# A minibinder on the hydrophobic surface of a bacterial hydrolase

The starting design was a helical minibinder of 93 residues that laid its first two helices against a bacterial alpha/beta fold hydrolase.

Target sequence: MSLASNFESGITIPGTSSHFLDPTEPGGRGHGRLRYITGGTGAPLVLLHTVRTQAEHFRHLIPLVEDRYTVYALDLPGMGYSQIVSGASYGEPVMREAVKKFIARLDLRDLTLLGESMGAVLALTTAADLPDRVRGVLAINPYDYAGGIMRSSLLARFIITGVLAPSIGPILAGLEPKPIMRAVLCGGLVDKTALREDYLDELLRVGRRPGYPTVARSVYASLPTFIAARSRYPEVKAWVRLIYGEKDWSRTLDRQANKQLIPTAKFTQVPSAGHFIVLERPDVPANLLR

Starting binder sequence: MSKEEEFVEVYMKIMEVIAKNPDGKKAIVLAKLLKALHNGEDVDEELIEEVKEVYEEADPDDRELFRRIVKFIKAKRNSERVRKLLEYLERNG

Co-folded model of the target and the binder:
């Protein structure tokens, strides 16, 4: 029997339901089938997660905003329960196109995008491409600087170096022991209790899906495309809130550079918070959405 | 130190060695040992010979690392091959 990951998450978010959006264009190259969860009522809010996470990343944010928003938490291509397409590239342009097609297929208008890390980059670049649909962006700890997750710890640096190696990397990408995954994810948290055991188990379950190690390697190798995507930031017409954890992996110069690229953006720095703000301080983005 | 903390320490040290020369002979052998541990698999004769070859050229810190990872493999799969390999490594430490 396939693990619960075959078609259903092991995490329930009350008041929400899980859906699939099938590709519509025969013969077209694409991101494959996308999974998303949705709930709540109000103006549309699309939530975009990051590398090695999934829609359930937002499980503690959703209850705080569902009374004012219809929430759509998307599993990005190849991640969570979205289809893994053999031979696909998982760089920023491919992921951005999937987000844009998702928005168009659901005909979302007057839309707010919220993204964390890679999702923050995608929220900004999607807003640049769809100014007539996107009214606002909350961009949390954008993942758009040299080194990325390798800055979080020596362990992460060594793992990513090995995973990206040509011969040994495919073997290493499939070897994700639970204590190691906990240590890597905790590198993004000041409050380590914010990483709940059931979410860690869910991520490990998803990581055992056939083909997932190849996706992971492709995504980690794609950091240069996320850095390059910063060229789109000046084109964003929507209101922008840049949200950084005080202890995020980005340096002050990285944050200042993004403020310069989006001079109209409002800046929020969250004291004693790391990279995964939606896990440890979901109250902050929730309050900024009121 | 708990067993989980010891494993994380050993794993980090292995990944450091791998990161310094990711497709080198030592890195490949360590990755095969990690795979055996992860999957609960026995070590085959080819892997045993590869471990011995790299071990004899290794410095003391790396030799200790090989002993520690094989001890974890033994705890998960206590085969005759794993016991003999560990005996070899301990006698030649």
């Amino acid at each position: 029997m396939s693990l619960a990951s075959n078609f259903e998450s092991g995490i329930t978010i009350p008041g929400t339901s899980s859906h699939f959006l099938d590709p519509t264009e025969p013969g077209g190259r694409g991101h494959g089938r996308l999974r998303y969860i949705t709930g709540g009522t109000g103006a549309p809010l699309v939530l975009l997660h990051t590398v090695r996470t999934q829609a359930e990343h937002f499980r503690h944010l959703i209850p705080l905003v569902e009374d004012r928003y219809t929430v759509y938490a998307l599993d990005l291509p190849g991640m969570g329960y979205s289809q893994i397409v053999s031979g696909a590239s998982y760089g920023e342009p491919v992921m951005r196109e999937a987000v844009k097609k998702f928005i168009a297929r659901l005909d979302l208008r007057d839309l707010t995008l919220l993204g964390e890390s890679m999702g923050a980059v995608l929220a900004l670049t999607t807003a640049a491409d769809l100014p007539d649909r996107v009214r606002g962006v909350l961009a949390i700890n954008p993942y758009d600087y040299a080194g990325g997750i390798m800055r979080s710890s020596l362990l992460a640096r060594f793992i990513i170096t090995g995973v990206l190696a040509p011969s040994i990397g495919p073997i290493l990408a499939g070897l994700e022991p639970k204590p190691i995954m906990r240590a890597v994810l905790c590198g993004g948290l000041v409050d380590k209790t914010a990483l709940r055991e059931d979410y860690l188990d869910e991520l490990l379950r998803v990581g055992r899906r056939p083909g997932y190690p190849t996706v992971a390697r492709s995504v980690y190798a794609s950091l240069p495309t996320f850095i390059a995507a910063r060229s789109r930031y000046p084109e964003v017409k929507a209101w922008v809130r840049l949200i950084y954890g005080e202890k995020d992996w980005s340096r002050t110069l990285d944050r200042q550079a993004n403020k310069q690229l989006i001079p109209t953006a409002k800046f929020t720095q969250v004291p004693s918070a790391g990279h995964f703000i939606v896990l440890e301080r979901p109250d902050v983005p929730a309050n900024l959405l009121r | 130190m708990s067993k989980e903390e010891e494993f994380v320490e050993v794993y980090m040290k292995i990944m450091e060695v791998i990161a310094k020369n990711p497709d080198g002979k030592k890195a490949i052998v360590l990755a095969k040992l990690l795979k055996a541990l992860h999957n609960g698999e026995d070590v085959d004769e080819e892997l045993i010979e590869e471990v011995k070859e790299v071990y004899e050229e290794a410095d003391p810190d790396d030799r200790e690392l090989f002993r520690r990872i094989v001890k974890f493999i033994k705890a998960k799969r206590n085969s005759e091959r794993v016991r003999k390999l560990l005996e070899y490594l301990e006698r030649n430490g």

On binder helix 1, E4 formed a salt bridge with target R182, while F7, V8 and Y11 gathered around target P177, P179 and I180. Binder M12, M15, E16 and A19 surrounded target F158, and binder I18 met target L172. In the binder's following loop, P22 touched target A165. On its second helix, A31 rested on target I168, and K35 and H38 on target L175.

All structures and changes in binding were computed, and none was confirmed by measurement.

## Helix 1 and its neighbours

The first variant combined E to D at position 4 with E to Y at position 16, and the complex was predicted to be about as stable as before. The shorter D4 still touched target P179 but lost the salt bridge to R182, while Y16 lay against target F158 as the glutamate had. The bridge may have been dispensable, or the replacements may have offset each other. Neither was kept.

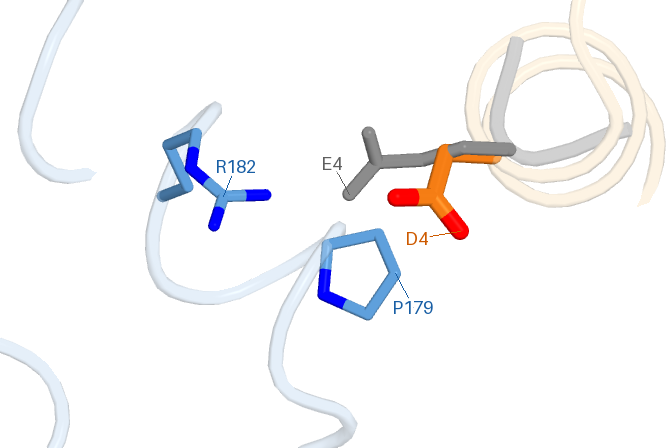
E to D at position 4, with the old side chain gray, the new one orange, and target P179 and R182 blue. These views use one predicted model apiece and draw its polar contacts as dashes; the text follows the consensus of the predictions, so the two can differ.

The model said that Y to W at position 11 with A to W at position 19 greatly weakened the interface. W11 kept target P177 and I180 but traded I159 for L175, and W19 retained alanine's partners, target F158 and T161. Either large ring may have fitted its site poorly.

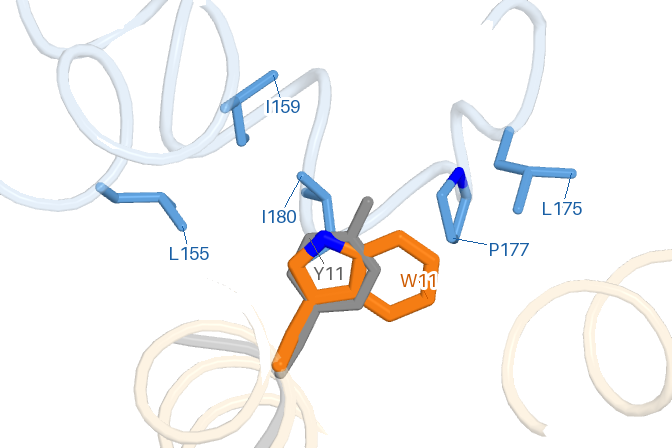
Y to W at position 11, among target L155, I159, L175, P177 and I180.

The variant with E to Q at position 16 and D to E at position 23 was predicted to bind about as well as the start. Q16 stayed on target F158. In the binder loop, D23 had only grazed target P166, S167 and I168, whereas the longer E23 hydrogen-bonded to S167, including its backbone. The new bonding brought no clear net gain, and the starting design was retained.

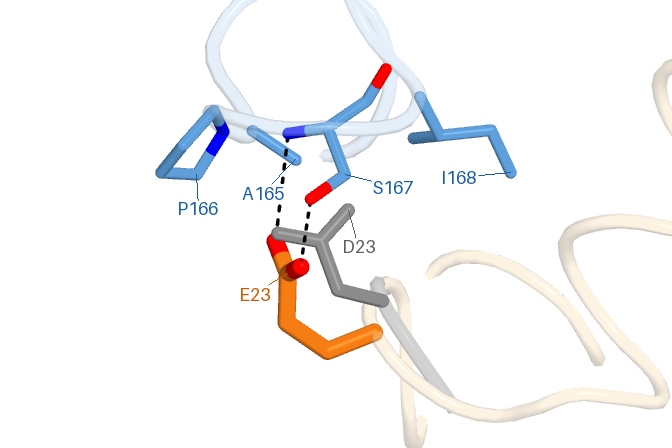
D to E at position 23, beside target A165, P166, S167 and I168.

With F to M at position 7 and L to F at position 34, the complex was expected to be far less stable. F7 had covered target P177, P179 and I180, but M7 found no lasting contact. On helix 2, F34 pressed against target L175 and P177, where leucine had only brushed L175. Aromatic rings stack well on prolines, so the loss at position 7 may have outweighed that new packing.

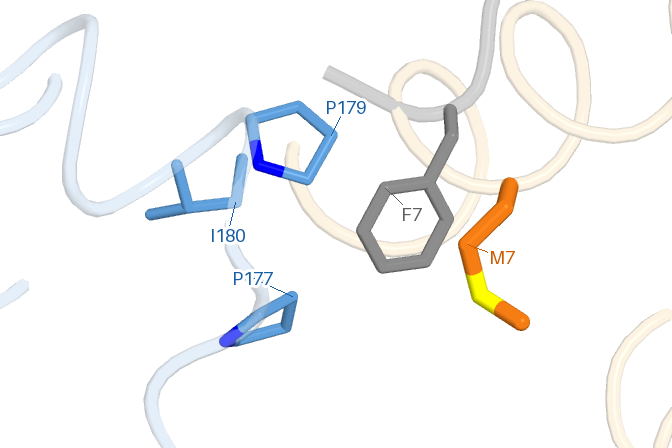
F to M at position 7, facing target P177, P179 and I180.

In the model, Y to N at position 11 with A to R at position 19 severely weakened the interface. The new residues could not be placed reliably, so their contacts were unknown. Plausibly, a small polar asparagine could not replace a ring among target I159, P177 and I180, or arginine was too bulky beside target F158 and T161.

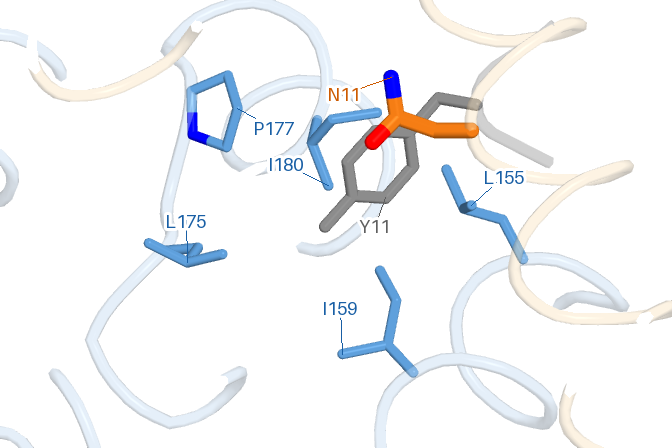
Y to N at position 11, with target I159, P177 and I180.

The variant carrying Y to F at position 11 and D to H at position 23 was predicted to bind far worse. F11 kept tyrosine's partners and added target L155 and L175, while H23, like the aspartate, hardly reached the target loop. Binder K35 lost target L175. The missing hydroxyl or the lost negative charge may have mattered, but the contacts did not explain so large a drop.

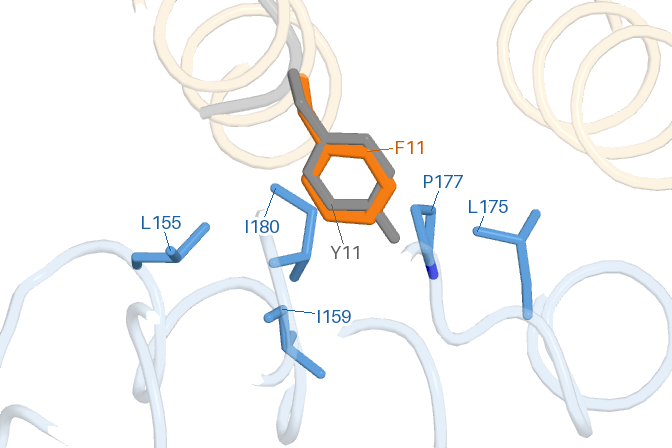
Y to F at position 11, among target L155, I159, L175, P177 and I180.

Once the binder acquired E to K at position 4 and F to L at position 7, the computed complex was much less stable. Neither new residue held on to the target, so the salt bridge and their packing around target P179 disappeared. Target R182 may have repelled the lysine, and leucine, like methionine, seemed a poor substitute for a flat ring.

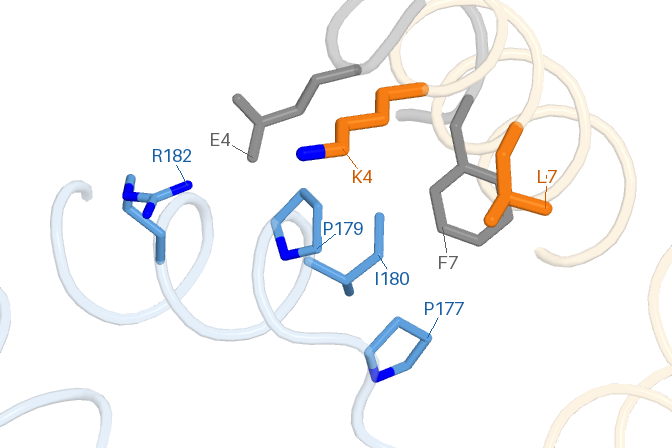
F to L at position 7 and E to K at position 4, near target P177, P179, I180 and R182.

## Around target F158 and the neighbouring loops

The model indicated that M to F at position 12 with D to E at position 23 strengthened the interface. F12 met the same target residues as methionine, L154, L155 and F158, and its rigid ring may have filled that hydrophobic patch more fully. E23 lay against target S167 and hydrogen-bonded to it. Its earlier neutral showing hinted at a role for F12, but neither replacement was tested alone. This became the best design so far, and both were carried forward.

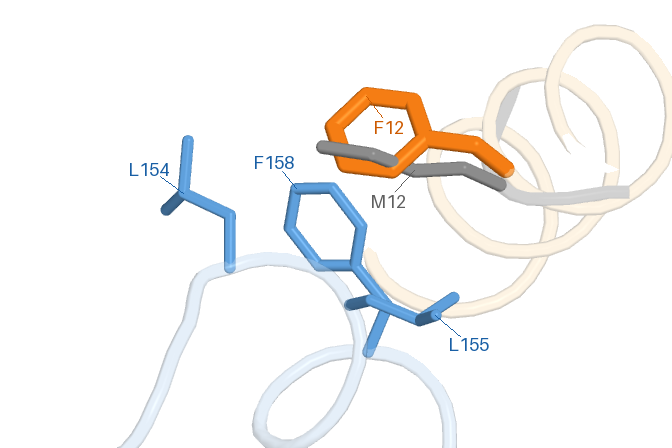
M to F at position 12, against target L154, L155 and F158.

Built on that design, the variant with A to L at position 19 and A to H at position 27 was predicted to bind far worse. A19 had sat against target F158 and T161, and A27, on helix 2, just within reach of target I168. No dependable arrangement emerged for the larger residues, so crowding remained only a possible cause.

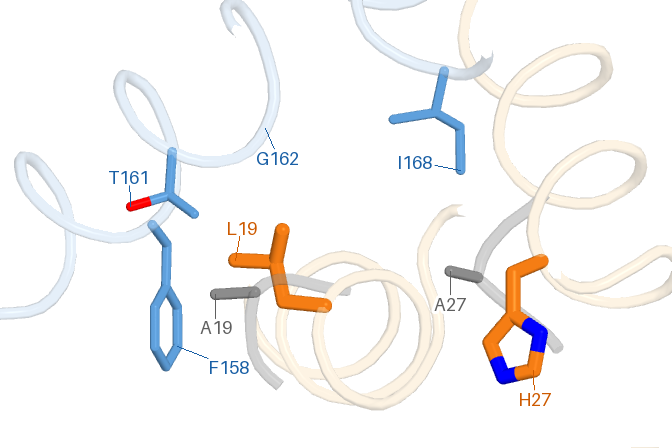
A to L at position 19 and A to H at position 27, with target F158, T161, G162 and I168.

Given Y to H at position 11 and L to M at position 34, the complex was expected to be far less stable. In the best design so far, Y11 spanned target L155, I159, P177 and I180, but the smaller, more polar H11 reached only I180. M34 remained marginal, as leucine had been. Lost hydrophobic coverage at position 11 was a likely contributor.

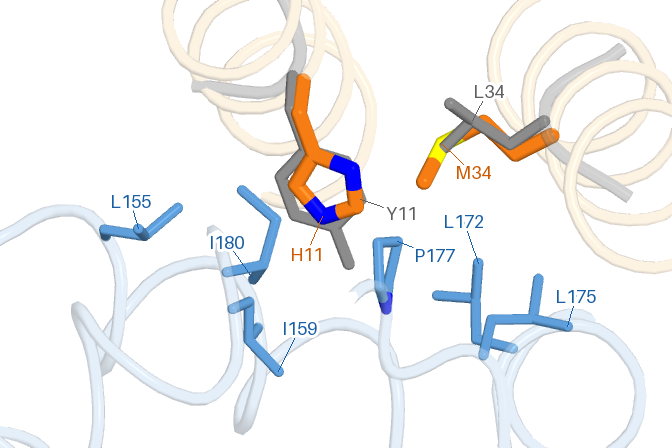
Y to H at position 11 and L to M at position 34, with target L155, I159, L172, L175, P177 and I180.

According to the model, E to D at position 23 with L to I at position 34 weakened the interface. D23 still lay against target S167, now bonding to the backbone of S167 and I168, and I34 settled onto target L175. These reasonable contacts did not account for the decline, though isoleucine generally suits a helix less well than leucine.

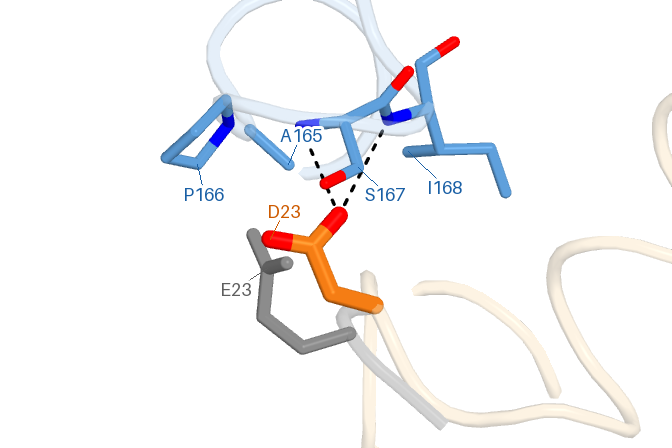
E to D at position 23, beside target P166, S167 and I168.

The variant with F to Y at position 7 and E to Y at position 23 was computed to bind worse. Y7 preserved the ring's contacts with target P177 and I180 and added P179. Y23 leaned on target P166 but gave up the hydrogen bond to S167. The cost could have come from that loss or from bringing a hydroxyl to the nonpolar site at position 7.

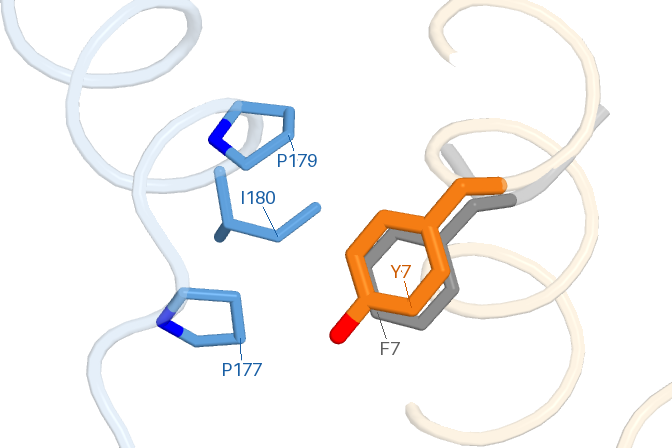
F to Y at position 7, facing target P177, P179 and I180.

When the binder took on M to K at position 15 and E to A at position 16, the predicted complex became far less stable. M15 had nestled against target F158, I159 and L172, which K15 only skimmed, while A16 still touched F158. Burying a charge among hydrophobic side chains is costly, which may explain the lysine's retreat.

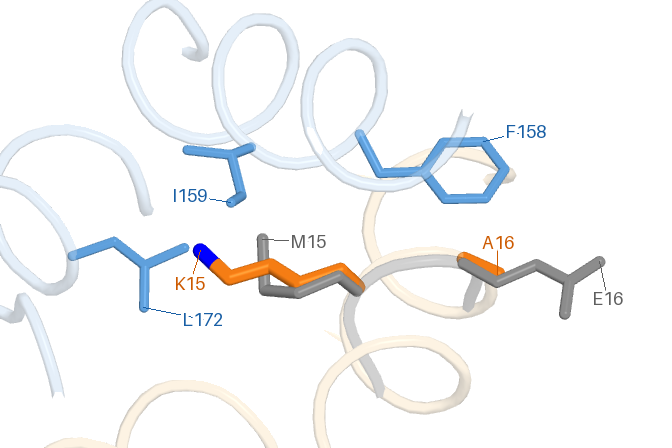
M to K at position 15 and E to A at position 16, near target F158, I159 and L172.

The model said that A to E at position 19 with L to R at position 34 greatly weakened the interface. It offered no trustworthy placement for either residue. Both replacements brought charge near nonpolar surface, by target F158 for position 19 and target L172 and L175 for position 34, so either could have been responsible.

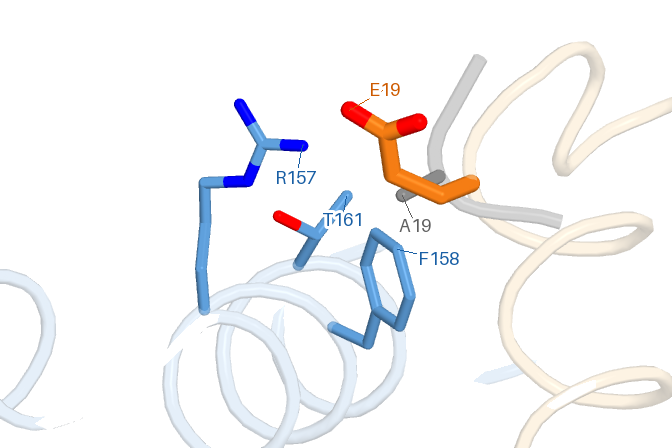
A to E at position 19, beside target R157, F158 and T161.

## Helix 2 and the rim of the interface

The variant with E to L at position 16 and A to M at position 27 was predicted to bind far worse. L16 stayed on target F158, and M27, like alanine, scarcely met target I168, so the contacts left the result unexplained. Position 16 had changed in two neutral variants, whereas both variants enlarging A27 fared badly, casting some suspicion on position 27.

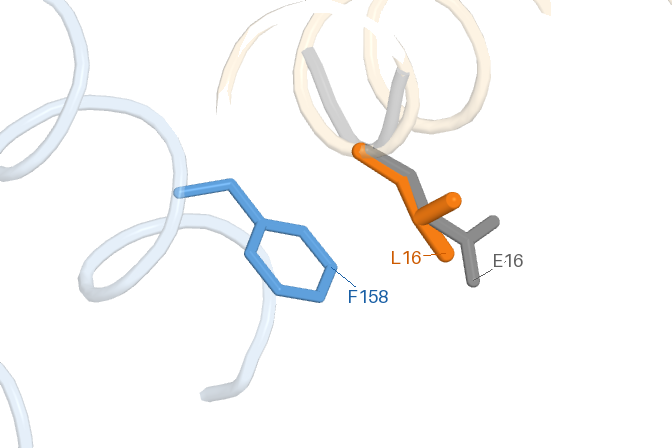
E to L at position 16, against target F158.

With E to L at position 23 and K to A at position 35, the complex was expected to be much less stable. Leucine's side chain could not hydrogen-bond to target S167 and only brushed that loop. K35 had lain across target I171 and L175, probably using its long hydrocarbon stem, while A35 reached only L175. Either loss could have mattered.

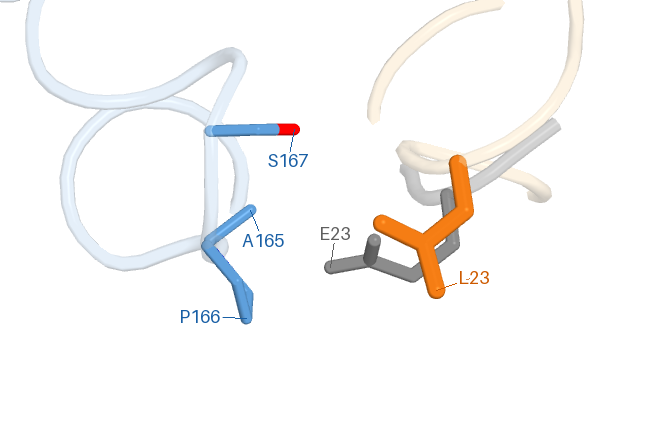
E to L at position 23, beside target A165, P166 and S167.

In the model, K to Y at position 32 with E to K at position 50 strengthened the interface. K32 had made no persistent contact, but Y32 rested on target I171. Elsewhere, binder I28 gained target I168 and binder M15 lost target L172. Position 50, on helix 3, had no stable contact with the target before or after. The ring plausibly extended the hydrophobic interface, although an indirect contribution from K50 could not be excluded. Both replacements were kept.

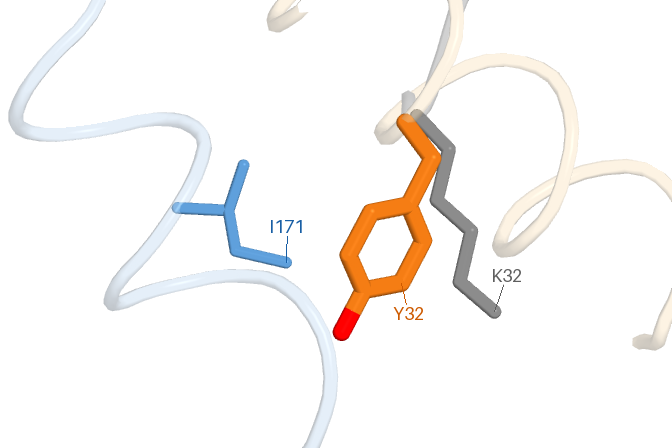
K to Y at position 32, next to target I171.

## What the target wants from a binder

The best design overall carried F12, E23, Y32 and K50. It was predicted to bind far better than the start, with a confidently modelled interface.

Final binder sequence: MSKEEEFVEVYFKIMEVIAKNPEGKKAIVLAYLLKALHNGEDVDEELIEKVKEVYEEADPDDRELFRRIVKFIKAKRNSERVRKLLEYLERNG

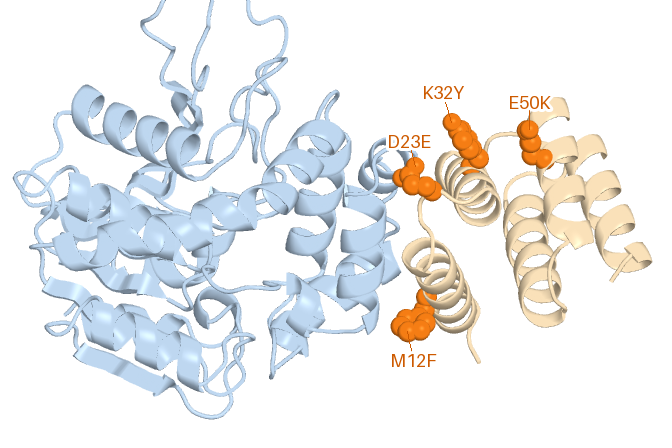
The whole final complex, with the target pale blue, the binder pale orange and the side chains that differ from the start as orange spheres.

The predictions favored a hydrophobic binder face with well-fitted rings: F7 on target P177 and I180, Y11 reaching from there to target L155 and I159, F12 on target L154, L155 and F158, and Y32 on target I171. They also favored keeping nonpolar M15 by target F158, small alanines at positions 19 and 27, and the long K35. At the edges, the preferred binder had acidic partners for polar groups, E23 for target S167 and E4 for target R182, though that salt bridge appeared less essential.

Because replacements came in pairs, these preferences remained inferences. The predictions went against variants that removed the ring at position 7, exchanged Y11 even for another aromatic, enlarged A19 or A27, put charge at position 15 or 34, or dropped the acid at position 23. Added contacts alone did not guarantee better predicted binding.